The target is a STAS domain-containing protein: MDQEGQDPTFTATGAVDGDRVVVTVTGEVDMSTAGALFETATPERITGATIDLRAVTFFDSAAIHTLIRLAERYPETLEVIPSERVRRVLDISGLGGQPWLRSH

The starting binder is a nanobody, numbered sequentially along its chain: QVQLQESGGGLVQPGGSLRLSCAASGSTFSIKKLGWYRQDPGKGRELVALIFSNGSPQYAGSVKGRFTISRDNAKNTVYLEMSSLKPEDTAVYYCNALYSDGTLTIRGFWGQGTQVTVSS

Folding the sequences together gives this model.
Amino acid sequence: MDQEGQDPTFTATGAVDGDRVVVTVTGEVDMSTAGALFETATPERITGATIDLRAVTFFDSAAIHTLIRLAERYPETLEVIPSERVRRVLDISGLGGQPWLRSH
Amino acid sequence: QVQLQESGGGLVQPGGSLRLSCAASGSTFSIKKLGWYRQDPGKGRELVALIFSNGSPQYAGSVKGRFTISRDNAKNTVYLEMSSLKPEDTAVYYCNALYSDGTLTIRGFWGQGTQVTVSS
Repeated sequence: MDQEGQDPTFTATGAVDGDRVVVTVTGEVDMSTAGALFETATPERITGATIDLRAVTFFDSAAIHTLIRLAERYPETLEVIPSERVRRVLDISGLGGQPWLRSH
Repeated sequence: QVQLQESGGGLVQPGGSLRLSCAASGSTFSIKKLGWYRQDPGKGRELVALIFSNGSPQYAGSVKGRFTISRDNAKNTVYLEMSSLKPEDTAVYYCNALYSDGTLTIRGFWGQGTQVTVSS
């Protein structure tokens, strides 16, 4: 009953609007996928990014490091939209008050 | 739409060799990265080896010099040649693939796993 192919465990989709990119992420962000998130969020000629993590189901230390790298790349122009799960992970890691983290 | 199938696992003596294969099927997208991860029961998966679209490999320190990753683009298959195997290499080995659809979308997939057991 599972012979019709596999659904992806991770998707990152970028949408460029002018000099900003909106990246929508679904599924698991871990050591195997965090680099893909960074790549999708840093196309050429982009000066700001919105990272929509509302559909993310797993988010670990590799994912946190990637958000920190993105904040360094976009020091005043990064926005991250967390899910409740991502927010809890960031809170536990001491990052719940970061200026790039949308409060709700 | 995409299936990853691992093969080549088995039981081997310490010092022995195995070749793992991961065949990708059903994809109309270009593969950006292929790799092998492994997992002991009750532990997280750890990276073993990666190969990128340009052919560049990356290895975990614990397998450098003993394992070789390669790919055959014509067969959409990645290989892991494992030599000088140790009991600590015992694990389920999983194939992982990232591919893109030619736009700004990247998708990730896991295979079902193949068991490697190294014991006397």

Every structure and effect on binding described here is a prediction model's presumably reasonable guess, not a measurement.

What does Gly108Tyr do to the starting design? Gly108, in the binder's CDR3 loop, hydrogen-bonds through its backbone to the target's Thr9 and Phe10.

The result is a large predicted loss, and the mutation is dropped. The variant cannot be placed on the target with confidence. A backbone paired so closely with a target strand probably leaves too little room for an aromatic ring.

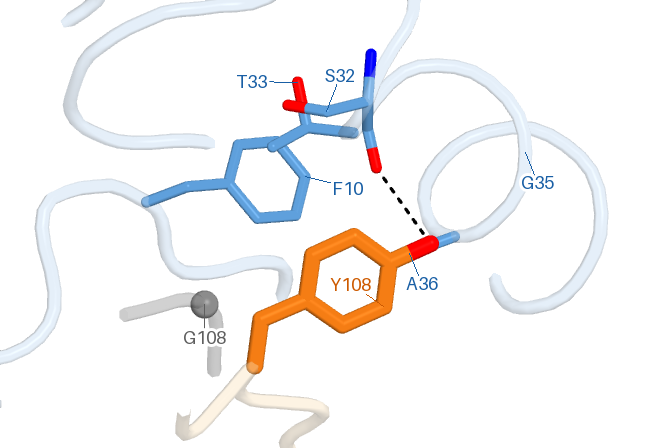
Gly108Tyr near the target's Phe10, Ser32 and Thr33, with the old side chain in gray, the new one in orange and target residues in blue. Each close-up shows one of several predicted models, with close polar atoms joined by dashes; the text goes by what most predictions agree on, which may be fewer bonds.

How does Leu98Val/Ile106Pro fare? In CDR3, Leu98 only grazes the target's Ser32, Thr33 and Ala36, while Ile106 pairs its backbone with target Ala12 and rests against Ala36 in a helix.

This variant badly underperforms the starting design in silico and is discarded. No reliable binding mode emerges. Proline lacks the amide hydrogen used in strand pairing, which makes it the likelier culprit, though the two mutations are not separated.

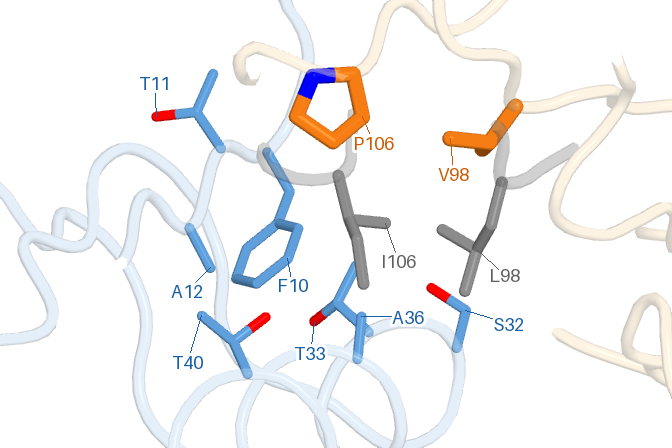
Leu98Val/Ile106Pro, with the target's Ala12, Ser32, Thr33 and Ala36.

What follows from Asn96His/Thr105Asn/Ile106Leu/Phe109Met, all in CDR3? Asn96 lightly touches target Ser32, Thr105 hydrogen-bonds to target Thr13, Ile106 meets target Ala12 and Ala36, and Phe109 lies against the target's Gln6, Asp7 and Pro8.

It is a far poorer predicted binder, so the starting design stands. The modelled complex is too uncertain to show new contacts. Crowding at position 96 or removal of the ring at 109 could be responsible, but neither can be singled out.

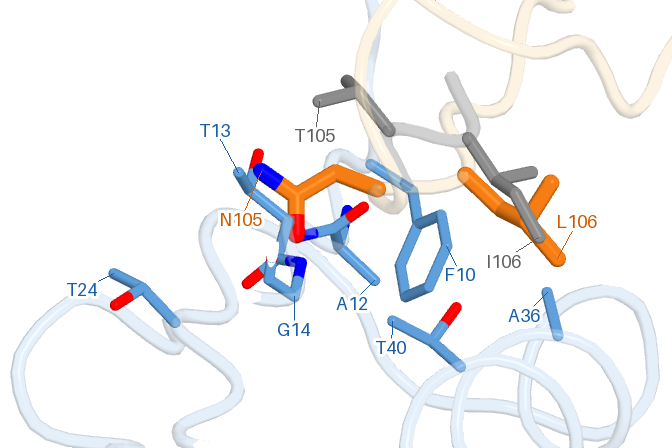
Thr105Asn and Ile106Leu, overlaid on the earlier design's pose beside the target's Ala12, Thr13 and Ala36.

Does Thr103Pro make a difference? Thr103 sits in CDR3 and has no lasting contact with the target.

It brings a predicted gain, and this variant becomes the best design so far. Pro103 makes no steady contact either. Nearby, binder Arg107 gains packing and a hydrogen bond with target Thr11, while binder Thr105 loses its bond to target Thr13. Proline restricts the backbone, so it may hold the loop in a shape that suits the target.

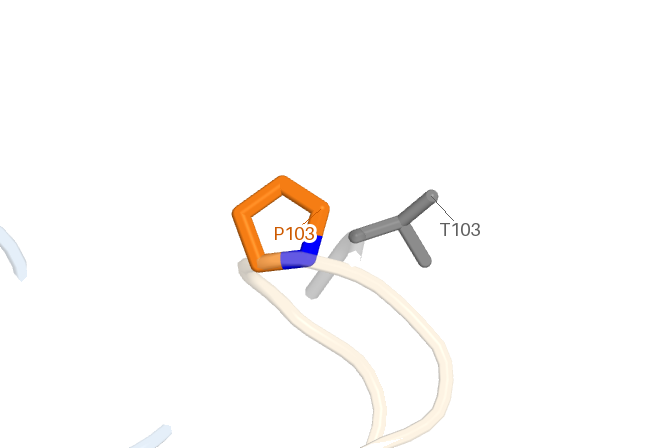
Thr103Pro, with no target residue near enough to be drawn.

With Pro103 in place, what comes of Lys32Arg/Ile106Val? The binder's Lys32, in CDR1, forms a salt bridge with target Glu39, and Ile106 still contacts target Ala12 and Ala36.

The pair is predicted to be harmless but offers no advantage, and it is not kept. Arg32 preserves the salt bridge, while Val106 retains the backbone bond to Ala12 and nestles against the target's Phe10 and Ala36. Conserving the positive charge and the aliphatic side chain seems to be enough.

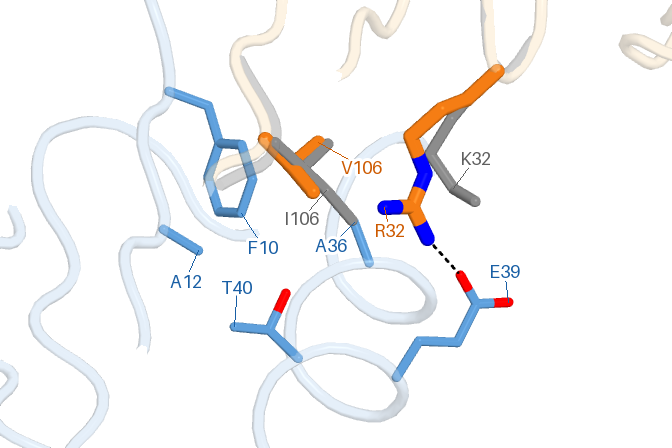
Lys32Arg/Ile106Val, with the target's Phe10, Ala12, Ala36 and Glu39.

What is the effect of Arg107Lys? This CDR3 arginine lies along the target's Pro8 and Thr11 and hydrogen-bonds to the latter.

Predicted binding is essentially unchanged, and Arg107 stays. Lysine covers the same target residues without the hydrogen bond, which suggests that the bond itself contributes little.

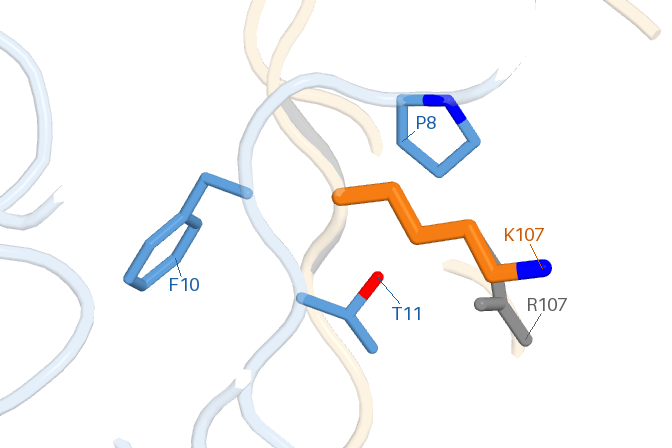
Arg107Lys beside the target's Pro8, Phe10 and Thr11.

How does Leu98Ile/Ile106Val/Gly108Tyr/Phe109Tyr compare with the best design so far? In CDR3, Leu98 brushes target Ser32, Thr33 and Ala36, and Ile106 contacts target Ala12 and Ala36. Gly108 pairs with target Thr9 and Phe10, and Phe109 leans on target Asp7 and Pro8.

The predicted loss is large, and none of the mutations is retained. The binder finds no dependable placement. Gly108Tyr was very damaging alone in the starting design and is probably sufficient to explain this, leaving the other changes hard to judge.

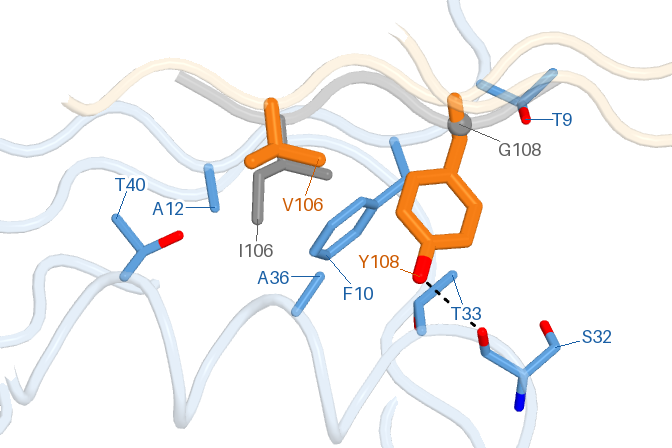
Ile106Val and Gly108Tyr, with the target's Thr9, Phe10, Ala12 and Ala36.

What happens with Leu98Tyr/Gly108Ser? Leu98 sits just within reach of the target's Ser32, Thr33 and Ala36, and Gly108 makes backbone bonds to its Thr9 and Phe10.

The combination is predicted to be very harmful and is set aside. There is no trustworthy complex from which to read contacts. Both mutations add bulk near the same part of the target, tyrosine much more than serine, so crowding is plausible, whether from one or from both together.

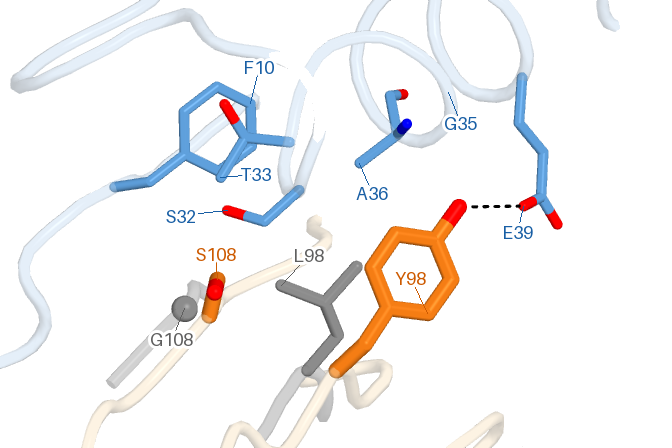
Leu98Tyr/Gly108Ser near the target's Phe10, Ser32, Thr33 and Ala36.

What does Phe109Ile do on its own? The ring of this CDR3 residue rests on Asp7 and Pro8, in a loop near the target's N-terminus.

In silico it underperforms by a wide margin, so Phe109 remains. Ile109 has no stable contact, and the binder shifts. Its Val2 loses a backbone bond to target Gln6, and its Arg107 loses both the packing against target Pro8 and the hydrogen bond to target Thr11. Hydrophobicity alone appears insufficient: a flat ring, which stacks well on proline, may anchor this loop.

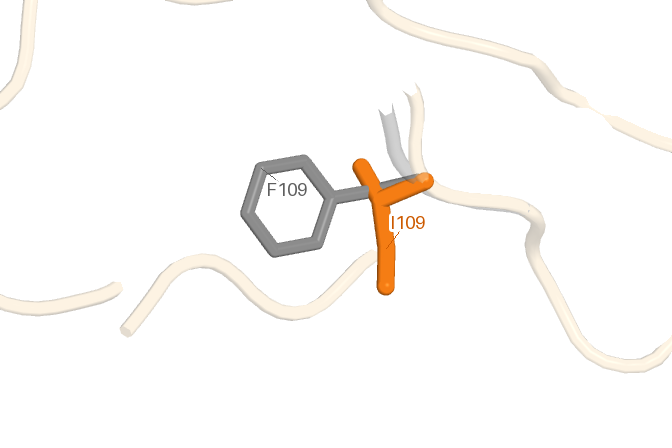
Phe109Ile, with the old binder overlaid on the new pose and no target residue near enough to be drawn.

Where does Leu104Tyr/Thr105Arg/Arg107His/Gly108Tyr lead? Along CDR3, Leu104 pairs with target Gly14 and touches target Pro43, while Thr105 skims target Thr11, Ala12 and Thr13. Arg107 contacts target Pro8 and Thr11, and Gly108 pairs with target Thr9 and Phe10.

A much poorer predicted binder results, and the best design so far is unchanged. No convincing arrangement of the two proteins is found. Tyr108 is again the leading suspect, although the other mutations may also disturb the strand pairing.

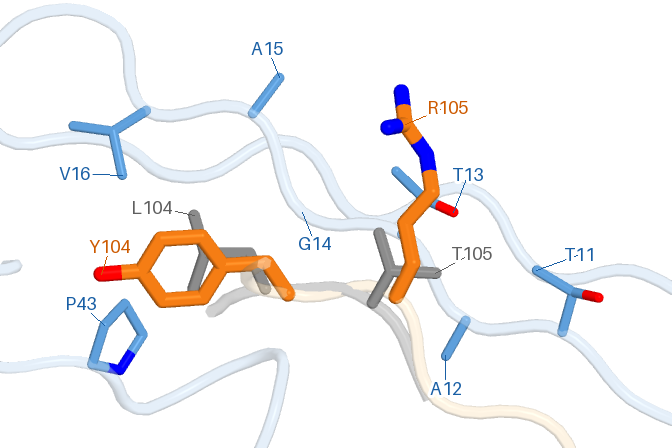
Leu104Tyr and Thr105Arg, overlaid on the earlier design's pose beside the target's Thr13, Gly14 and Pro43.

How does the design respond to Asn96Lys? Asn96, at the base of CDR3, makes only glancing contact with target Ser32.

This is a large predicted loss, and Asn96 is kept. Lys96 gains a hydrogen bond to Ser32, but the binder's framework residue Tyr37 no longer lies against target Met31. A long, charged side chain may be costly to accommodate here, outweighing the new bond.

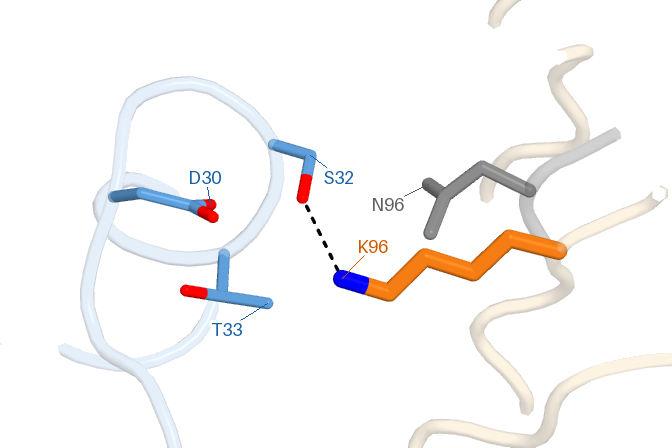
Asn96Lys beside the target's Asp30, Ser32 and Thr33.

What about Thr105Ser? In the best design so far, this CDR3 threonine only brushes the target's Thr11, Ala12 and Thr13.

The mutation is neutral in silico and is not carried forward. Ser105 lightly touches Ala12 and Thr13, and binder Arg107 loses its hydrogen bond to Thr11. Neither that bond nor the threonine's methyl group appears to matter much.

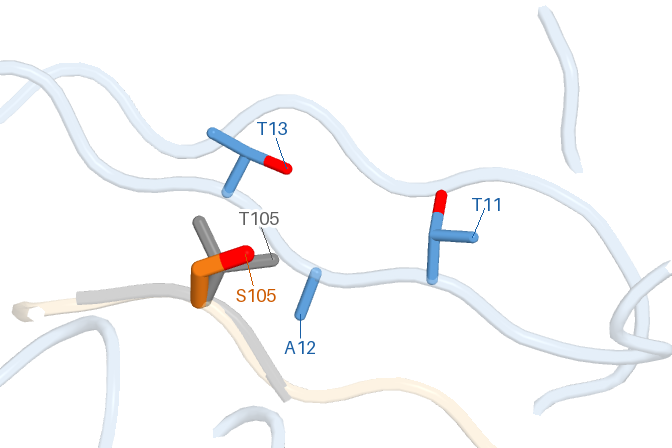
Thr105Ser alongside the target's Thr11, Ala12 and Thr13.

How does Tyr99Leu/Ile106Leu turn out? Within CDR3, Tyr99 has no persistent target contact, while Ile106 bonds to the backbone of target Ala12 and sits against target Ala36.

The variant outperforms the best design so far in silico and replaces it. Leu99 makes no steady contact, Leu106 keeps the contacts that isoleucine had, and binder Leu98 now settles against Ala36. Closer hydrophobic packing around the target helix may explain the gain, but either mutation could be behind it.

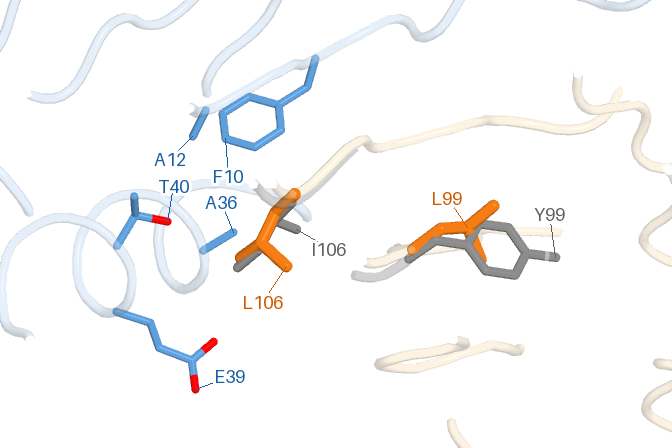
Tyr99Leu/Ile106Leu, with the target's Phe10, Ala12, Ala36 and Glu39.

What does Lys32Asn/Leu104Gln/Leu106Asn/Gly108Leu do to this updated design? Binder Lys32 forms the salt bridge to target Glu39. Leu104 pairs with target Gly14, Leu106 contacts target Ala12 and Ala36, and Gly108 bonds to target Thr9 and Phe10.

Together they are predicted to be severely harmful, and all are dropped. The binder's position becomes uncertain. The variant removes a charge, makes two hydrophobic residues polar and puts bulk at position 108, any of which could contribute.

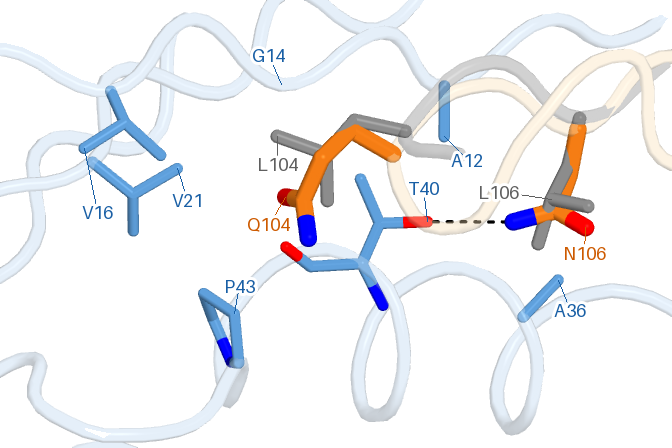
Leu104Gln and Leu106Asn near the target's Ala12, Gly14, Ala36 and Pro43.

What results from Thr28Gly/Pro57Thr/Gln58Lys/Gly108Ser? Thr28 in CDR1 and Pro57 and Gln58 in CDR2 have no regular contact with the target, whereas Gly108 pairs with its Thr9 and Phe10.

This is a better predicted binder, and all four mutations join the best design so far. Ser108 keeps the backbone bonds and adds packing against Phe10, while the other new residues make no steady contact. Serine evidently can fit, which points to Leu98Tyr, alone or with serine, as the likelier problem in Leu98Tyr/Gly108Ser. The added packing may help, but its effect cannot be separated from those of the other mutations.

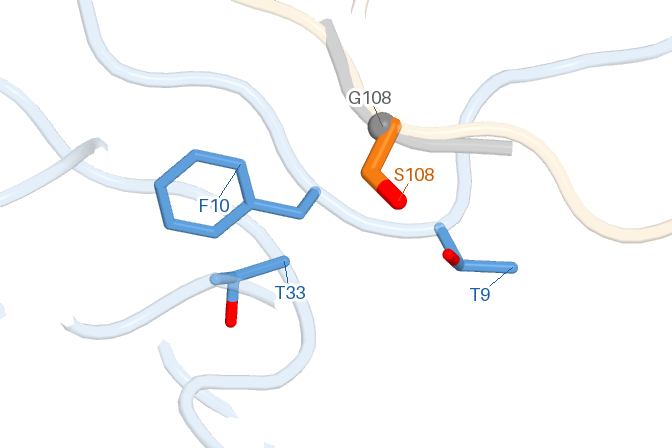
Gly108Ser beside the target's Thr9, Phe10 and Thr33.

How does Lys33Asn/Phe109Gly perform? The binder's Lys33, in CDR1, hydrogen-bonds to the backbone of target Ser32, and Phe109 covers target Gln6, Asp7 and Pro8.

It suffers a large predicted loss and is rejected. Asn33 keeps the bond to Ser32, but Gly109 has no lasting contact and the binder moves, its Val2 and Leu4 losing their bonds to Gln6. Binder Tyr37 trades packing against Ser32 for hydrogen bonds to target Asp30 and Ser32, and binder Arg45 reaches Pro8. These contacts apparently do not compensate. As with Phe109Ile, the missing ring is the likeliest cause.

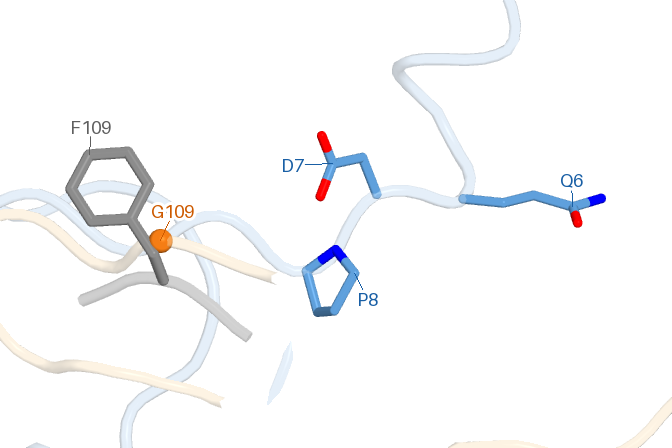
Phe109Gly, with the target's Gln6, Asp7 and Pro8.

The best design overall carries Thr28Gly/Pro57Thr/Gln58Lys/Tyr99Leu/Thr103Pro/Ile106Leu/Gly108Ser. It is a far better predicted binder than the starting design, and its interface is modelled with confidence.

Its sequence is: QVQLQESGGGLVQPGGSLRLSCAASGSGFSIKKLGWYRQDPGKGRELVALIFSNGSTKYAGSVKGRFTISRDNAKNTVYLEMSSLKPEDTAVYYCNALLSDGPLTLRSFWGQGTQVTVSS

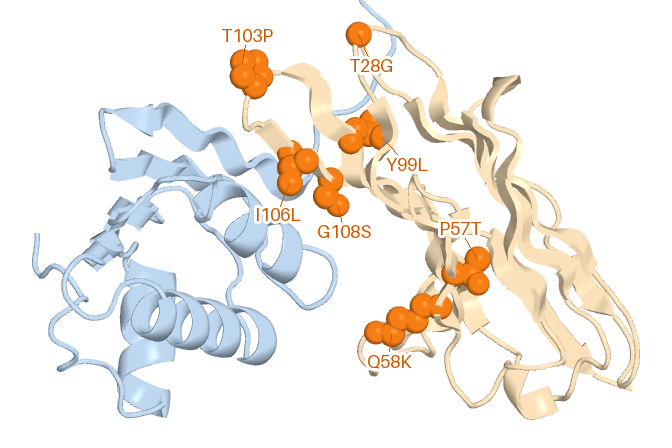
The whole final complex, with the target in pale blue, the binder in pale orange and the side chains that differ from the start as orange spheres.

Against this target, the predictions favor a CDR3 that runs alongside the target's strand, with the backbones of binder residues 104, 106 and 108 bonded to target Gly14, Ala12 and Thr9 to Phe10, respectively. Position 108 suits a small residue, glycine or serine. Position 106 suits an aliphatic side chain against target Ala36, with leucine in the best design and binder Leu98 packing beside it. Position 109 favors phenylalanine over the target's Gln6 to Pro8, where it seems to support the framework's bonds to Gln6.

Around this core, the favored designs keep a positive charge at binder position 32 facing target Glu39, and binder Lys33, Tyr37 and Trp110 around target Ser32. Proline at binder position 103 helps without any steady contact, while position 107 accepts arginine or lysine and position 105 threonine or serine. The predictions argue against tyrosine at 108, lysine at 96 and loss of the ring at 109. Less certainly, since they appear only alongside other mutations, proline at 106, tyrosine at 98, leucine at 108 and polar residues at 104 and 106 are also best avoided.